Redesigning a minibinder against NUDT15

The target was the nucleotide triphosphate diphosphatase NUDT15 from Xenophilus.

Target sequence: MNVNSASSVPLETVLGVGVAIRRDGRYLFGLRRSALGRGTWGFPGGHLEPGEDPFACAARELLEETGLHLSNARAEGWFSHVDSGRRYLTLYVCGDAGGDAQLREPSKCAGWQWLLQDECPGPLFAPTAGYFASASSASRQAPG

Starting minibinder: MSRVQANLRQLRDISDMIISALVRKKGLEDDPEVRRRIREFERRLEDALRDPDATEEDISRLVDALERLVEAIRRAAQ

Backbone model:
């Protein structure tokens, strides 16, 4: 058997989280103002700091961006994509958060809304779209 | 170097969470072929962690390997 060593361009890998908070079937979406994904709708989230645990990262980013406190955190899927010459690996962390989201970083986000997936008024940020694609596939029943 | 090693440790954490959640969801904890593929991936990652000369290219190749492993587990559940 030939071992086919596929040629790959070495890219910086950026590890991050997306925080999928559900409330009555709705997710917390924000309209992005950051350069990456400007004008698309996405979850709260960000990059891991050195040495940071992914659940700690999810809690920190949620608090920084919205003022909400994450509880009952669980891993729920992942997405990898390339953008602007870097590879992004995003872990999706789901959990619970009570209270009202605050717009803590208005230069990065135009506002937070609790929406059903099909209520989202515009295109999803690629990692967020990846969450729904992978979570839907992963949550399909194992057919008999 | 320090950044590469930090990323490798975090990749280990993330990949362990991804693999464990998927295997449990699919009921494949005891599948011998799935276990073999997981162990092979884990060995490659640990080899990179022990290598003081590991590079960004090694991280990228491990992410590629993780993607292939996840796909193999998903197909084994069909």
């Amino acid at each position: 058997m030939n071992v086919n060593s596929a040629s790959s361009v070495p890219l910086e890998t950026v590890l991050g989280v997306g925080v999928a908070i559900r409330r009555d079937g709705r997710y917390l979406f924000g309209l992005r103002r950051s350069a990456l994904g400007r004008g698309t709708w996405g979850f709260p989230g960000g990059h891991l700091e050195p040495g940071e645990d992914p659940f700690a990262c999810a809690a920190r980013e949620l608090l920084e961006e919205t003022g909400l406190h994450l509880s009952n955190a669980r891993a729920e899927g992942w997405f990898s994509h390339v953008d602007s010459g870097r590879r992004y690996l995003t872990l999706y962390v789901c959990g619970d958060a009570g209270g009202d989201a605050q717009l803590r970083e208005p230069s990065k986000c135009a506002g937070w809304q609790w929406l059903l997936q099909d209520e989202c008024p515009g295109p999803l940020f690629a990692p967020t779209a990846g969450y729904f694609a992978s979570a839907s596939s992963a949550s399909r029943q194992a057919p008999g | 170097m320090s950044r590469v090693q930090a990323n490798l440790r975090q990749l280990r954490d993330i990949s362990d969470m991804i693999i464990s959640a998927l295997v449990r969801k699919k009921g494949l904890e005891d599948d011998p072929e799935v276990r073999r593929r997981i162990r092979e991936f884990e060995r490659r990652l640990e080899d990179a962690l022990r290598d003081p000369d590991a590079t960004e290219e090694d991280i990228s190749r491990l992410v590629d390997a993780l993607e292939r492993l996840v796909e193999a587990i998903r197909r084994a559940a069909q």

Every structure and every verdict on binding here came from computer prediction, with nothing measured.

The first trial was I14V+E56D+E67M. In the binder's first helix, I14 rested on target L15 and P54. In its third, E56 hydrogen-bonded to the target's T13 backbone, and E67 met target W78, S80 and R87. Carrying these substitutions, the binder was predicted to be much weaker than the starting design, which remained the current lead. V14 reached only target L89, D56 lost steady contact, and methionine gave up a hydrogen bond and a salt bridge. Any of these losses could have mattered.

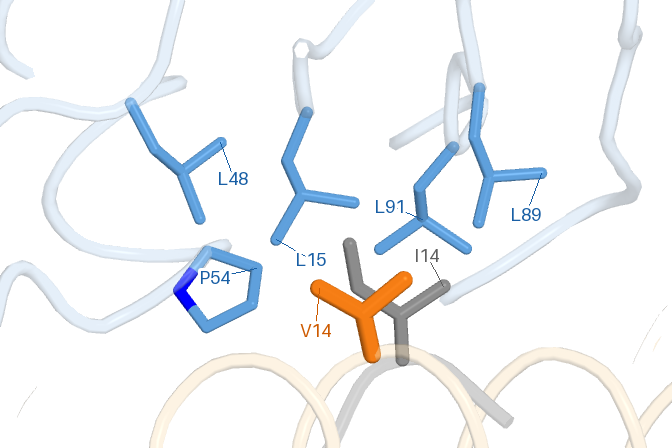
I14V, with the old side chain in gray, the new one in orange, and target L15, P54 and L89 among the residues in blue. Throughout, dashed lines are the polar contacts of just the one model drawn; the description keeps to bonds found in a majority of the models.

Next came I14L+K25L+E56H, which also replaced a first-helix lysine hydrogen-bonded to the target's A138 backbone. The model expected binding to fall sharply. L14 reached target L48, P54, L89 and L91, but the other two positions lost their hydrogen bonds, perhaps outweighing the broader packing.

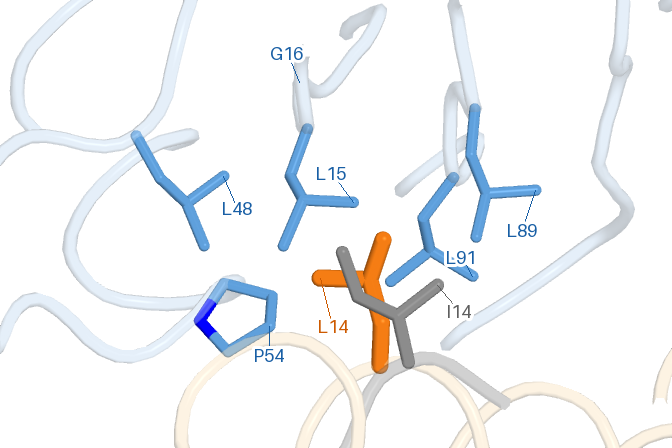
I14L with target L15, L48, P54, L89 and L91.

A21G+I59L changed an alanine that grazed target A75 and an isoleucine resting on target T13. The predicted bond with the target was weaker than in the current lead. L59 kept its contact, while G21 had none. Glycine may also have loosened the first helix.

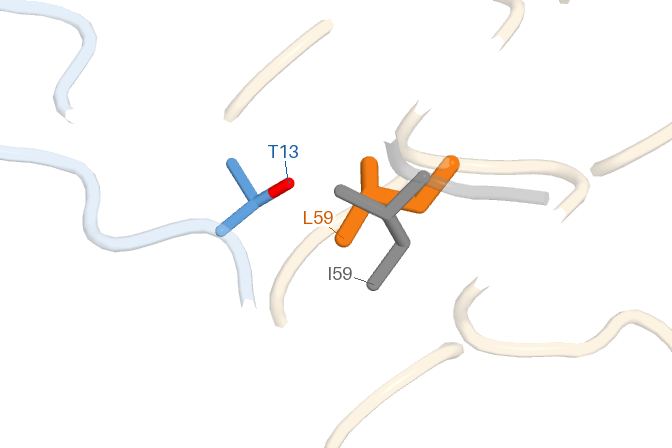
I59L beside target T13.

In Q10M+K25L+E67N, the newly tested position was Q10, which lay against target L48 and hydrogen-bonded to the backbone of target E49 and E52. Predicted binding deteriorated badly. M10 touched target L15 and L48, and N67 still met target W78, but all three positions lost their hydrogen bonds, a plausible cost.

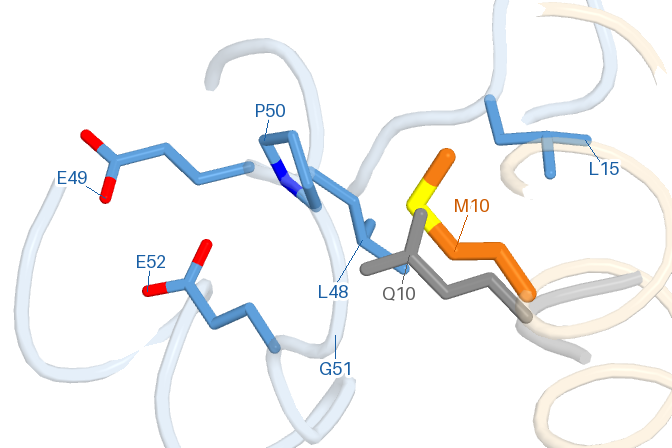
Q10M with target L15, L48, E49 and E52.

Q10K+R74K changed the same glutamine and a third-helix arginine with no steady target contact. This variant was predicted to bind more strongly, and it became the current lead. K10 lay against target L15 and L48 and hydrogen-bonded to that L48's backbone. Lysine's greasy stem and polar tip may suit this spot, though R74K came with it.

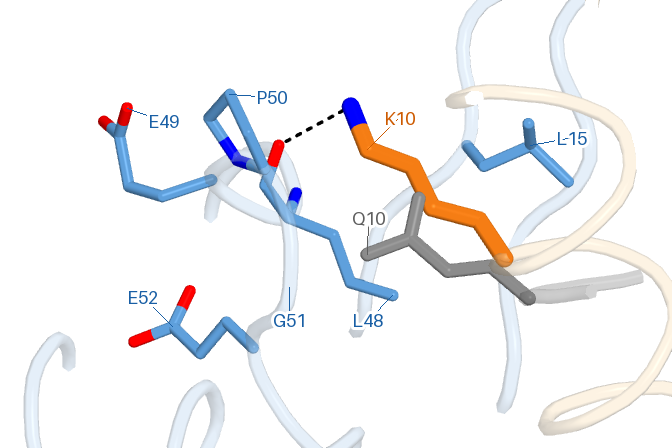
Q10K with target L15, L48, E49 and E52.

K10I+M17K+K25T+V70I followed. Besides the new lysine, it changed M17 on target P54, F55 and L91, K25, now just brushing target A135, and V70 on target W78. With these in place, the binder was predicted to hold far more loosely. K17 formed a salt bridge with target D53, but it put a charge among hydrophobic residues, and I10 lost the backbone hydrogen bond. Either could have hurt.

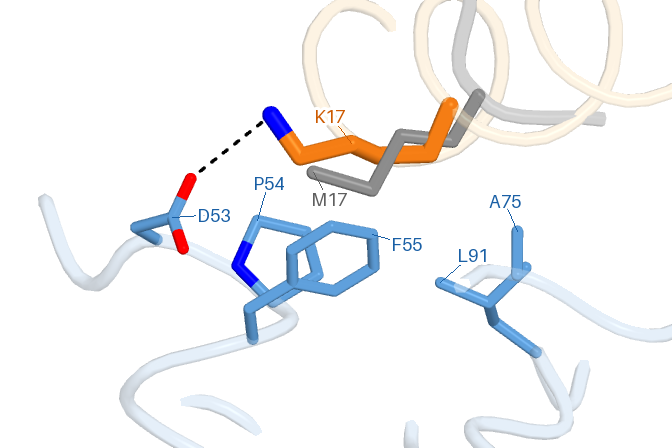
M17K with target D53, P54, F55 and L91.

I14F+E71D replaced the isoleucine, by now against target L15, L48, L89 and L91, and a glutamate with no steady target contact. Carrying the pair, the binder was expected to be much weaker than the current lead. F14 met target L15, L89, T90 and L91, while binder D13 left target P54. The contacts did not explain so large a drop.

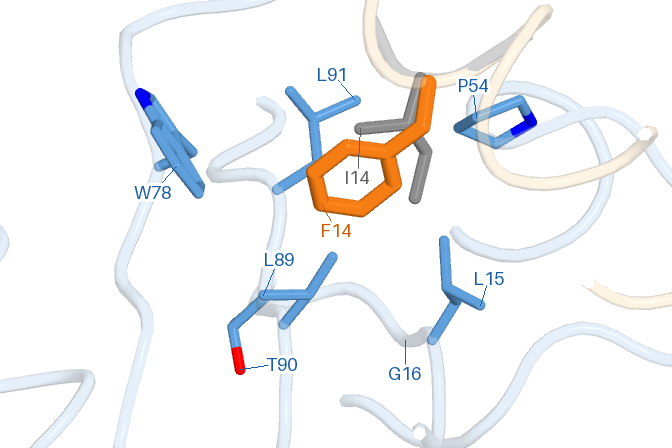
I14F with target L15, L89, T90 and L91.

I14F+I18L+F41Y combined that phenylalanine with changes to I18, which sat on target W78 and L91, and F41, a second-helix residue away from the target. The model expected binding to rise, and this became the current lead. F14 now reached target W78 too, and L18 added target G77. The reshaped neighbor may have helped the ring settle, but F41Y and the absence of E71D also separated this trial from the previous one.

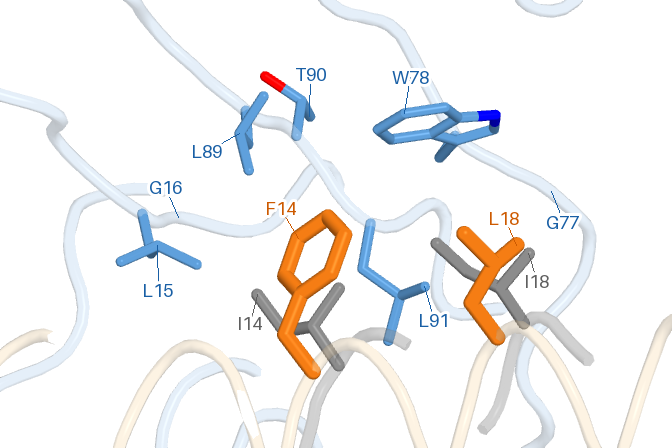
I14F and I18L with target L15, G77, W78, L89 and L91.

D16S+E67H changed an aspartate without steady target contact and the glutamate that touched target W78 and hydrogen-bonded to target S80. The modelled bond was weaker than in the current lead. H67 kept only the tryptophan contact, and the binder shifted, pulling its K10 off target L48. That shift may have been the cost.

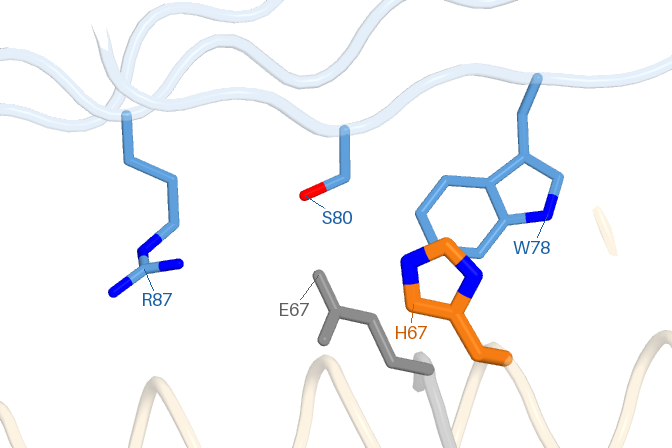
E67H with target W78, S80 and R87.

K10D+F14M+K25Q+S60N replaced the lysine on target L15 and L48, the central phenylalanine, the now unengaged K25, and a third-helix serine hydrogen-bonded to target R87. Computed binding deteriorated greatly. D10 found the target's G51 backbone but left target L15, and M14 missed target W78 and T90. Thinner hydrophobic packing was a likely cause.

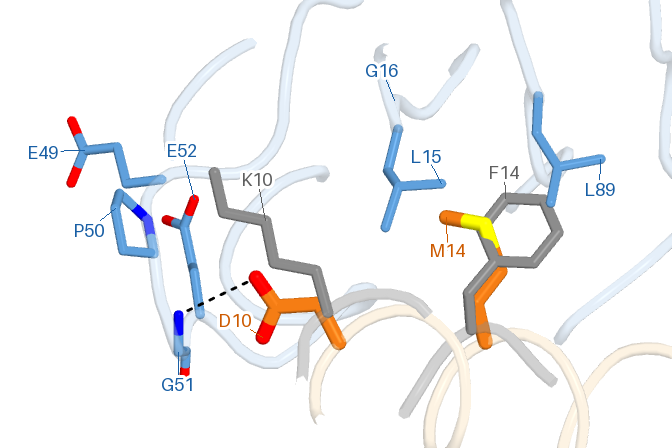
F14M and K10D with target L15, E49, G51 and L89.

K10L+D13I+S60P+E67Q changed residues touching target L48, D53, R87 and W78, respectively. The variant was expected to bind far less strongly. The model could not place it with confidence, so its contacts were unknown. Proline lacks the backbone hydrogen a helix needs, making P60 one suspect.

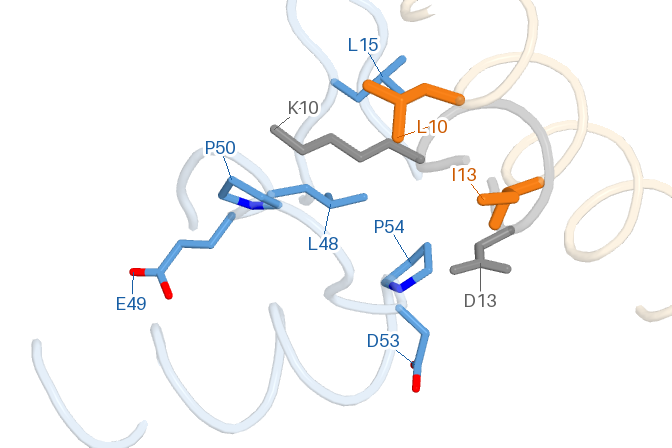
K10L and D13I with target L15, L48, D53 and P54.

N7H+K10F+E57I+L66M altered an asparagine hydrogen-bonded to the target's T13 backbone, the lysine on target L48, a glutamate grazing target P10, and a leucine on target W78. The binder was predicted to grip much more loosely. H7 and F10 crowded onto target L15 and L48 without the old hydrogen bonds, and binder F14 lost target L15. The new rings may have displaced useful packing.

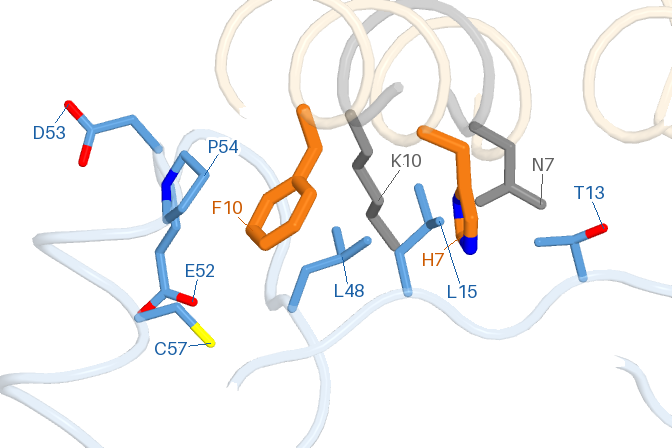
K10F and N7H with target T13, L15, L48 and P54.

F14L+S60Q+D64E+L66V changed the central ring, two partners of target R87, and the leucine on target W78. Carrying these, the binder was modelled as far weaker than the current lead. L14 missed target L89 and T90, Q60 lost the hydrogen bonds, and E64 lost the salt bridge. The longer side chains at 60 and 64 apparently fitted the target's arginine poorly.

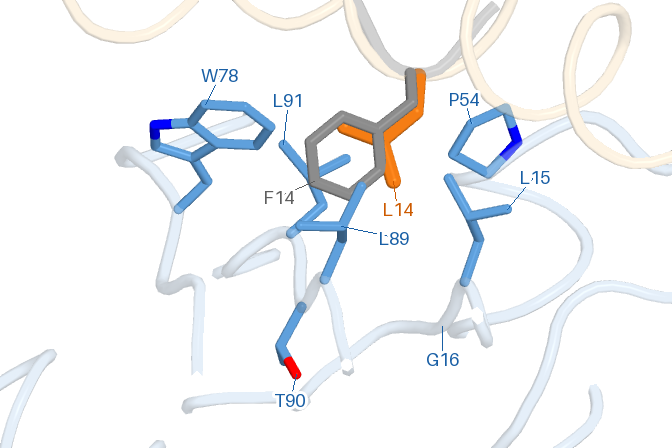
F14L with target L15, W78, L89 and L91.

In L11F+M17L+A21L+E67G, the original binder residues touched target L15, the target's P54 and F55 patch, target A75, and target W78 and S80, respectively. The model expected binding to fall steeply. The binder moved, its K10 left target L48, L17 kept only target P54, and G67 hardly touched anything. Added bulk at 11 and 21 may have forced the move.

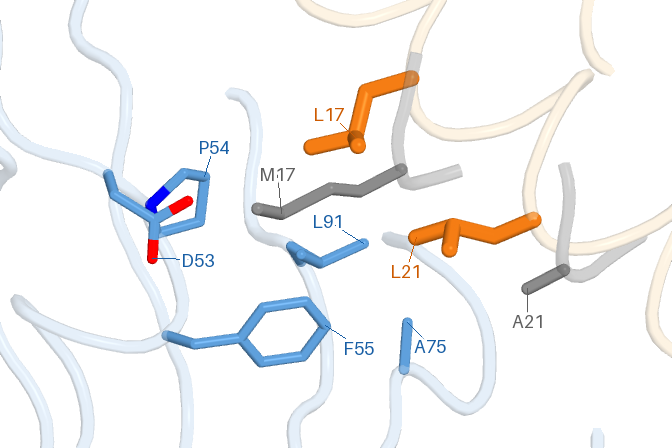
M17L and A21L with target P54, F55 and A75.

L11I+D13N+A21Q changed first-helix residues resting on target L15, D53 and A75, respectively. The predicted bond was weaker than in the current lead. Yet I11 kept its contact, N13 hydrogen-bonded to the backbone of target G51 and E52, and Q21 to that of target G77. These contacts did not explain the decline.

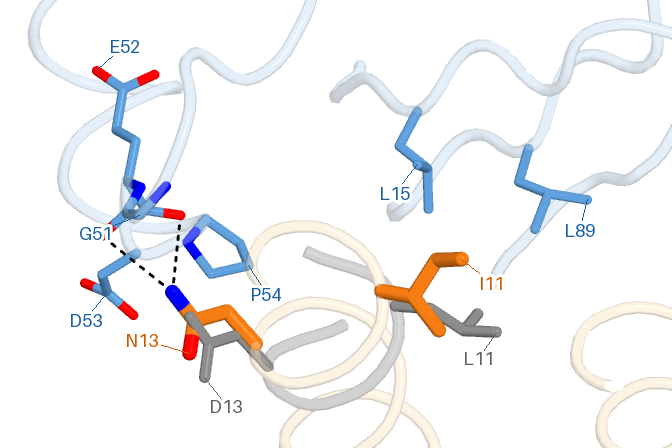
D13N and L11I with target L15, G51, E52 and D53.

L11F+E56N replaced the leucine on target L15 and the glutamate that lay along target P10, L11 and E12 and hydrogen-bonded to target T13. Predicted binding deteriorated sharply. F11 added target L89, N56 kept only target P10, and binder V70 left target W78. The ring may have disturbed how the helices sat.

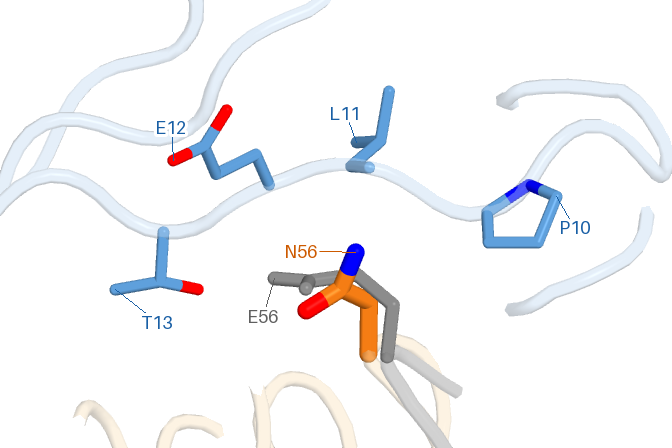
E56N with target P10, L11, E12 and T13.

K10R+E56H changed the residues hydrogen-bonded to the backbone of target L48 and T13. The variant was expected to bind about as strongly as the current lead, which was kept. R10 still touched target L48, H56 made only glancing contact, and both hydrogen bonds were gone. Neither bond therefore seemed indispensable, at least with a long basic residue at 10.

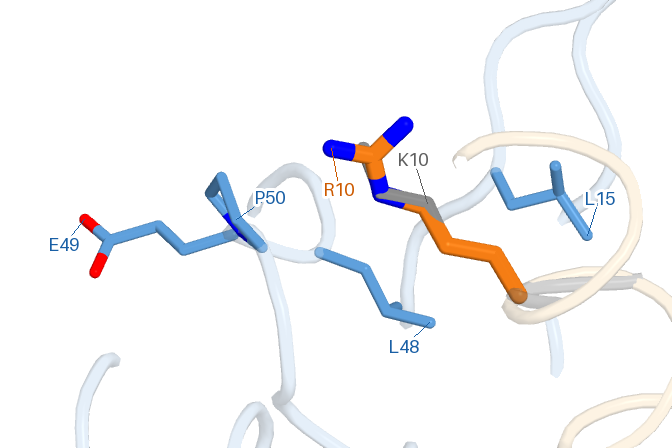
K10R with target L15, L48, E49 and P50.

R9L+M17V+E42Q+E67H changed two residues without steady target contact, the methionine on target D53, P54, F55 and L91, and the glutamate on target W78 and S80. The binder was predicted to hold more tightly, and this became the current lead. V17 kept the three hydrophobic partners, H67 stayed on target W78, L9 brushed target P50 and G51, and binder F14 gained target L48. The smaller valine may have let the helix settle closer, though no substitution was isolated. E67H had also appeared in a predicted loss, so context seemed to matter.

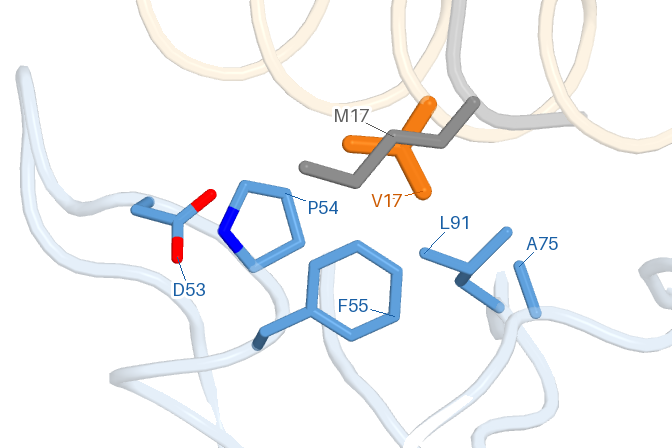
M17V with target P54, F55 and L91.

That design was the best overall, predicted to bind far better than the start through a confidently modelled interface. It carried R9L+Q10K+I14F+M17V+I18L+F41Y+E42Q+E67H+R74K.

Final sequence: MSRVQANLLKLRDFSDVLISALVRKKGLEDDPEVRRRIREYQRRLEDALRDPDATEEDISRLVDALHRLVEAIKRAAQ

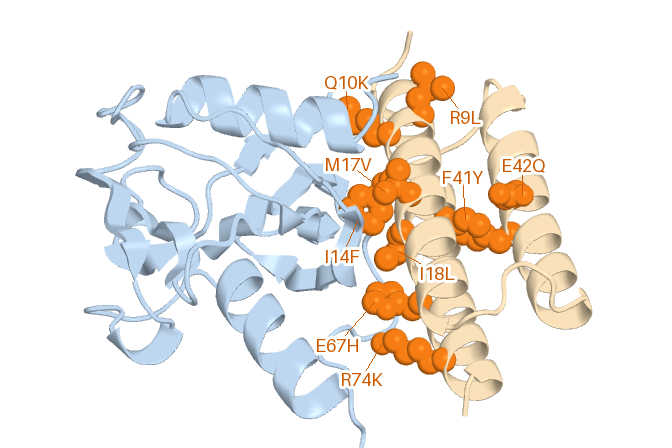
The final complex, with the target in pale blue, the binder in pale orange, and side chains that differ from the start as orange spheres.

For this target, the predictions favor a hydrophobic first-helix face covering target L15, L48, P54, F55, W78, L89 and L91. Binder F14 with L18 carries its center, supported by a compact hydrophobic residue at 17, leucine at 11 and alanine at 21. Position 10 favors a long basic side chain against target L48. On the third helix, the favored arrangement has binder L66, H67 and V70 on target W78, with V63 and D64 at target R87. Binder N7 and E56 hydrogen-bond to target T13, and R3 pairs with target E12.

The predictions argue against acidic or purely hydrophobic residues at binder position 10, a ring at 11, lysine at 17, glycine or proline in the contacting helices, and longer side chains at 60 and 64. Each was tested only alongside other substitutions, so these cautions are inferences. New hydrogen bonds and salt bridges did not reliably improve predicted binding, while the gains came with broader packing on the target's hydrophobic patch.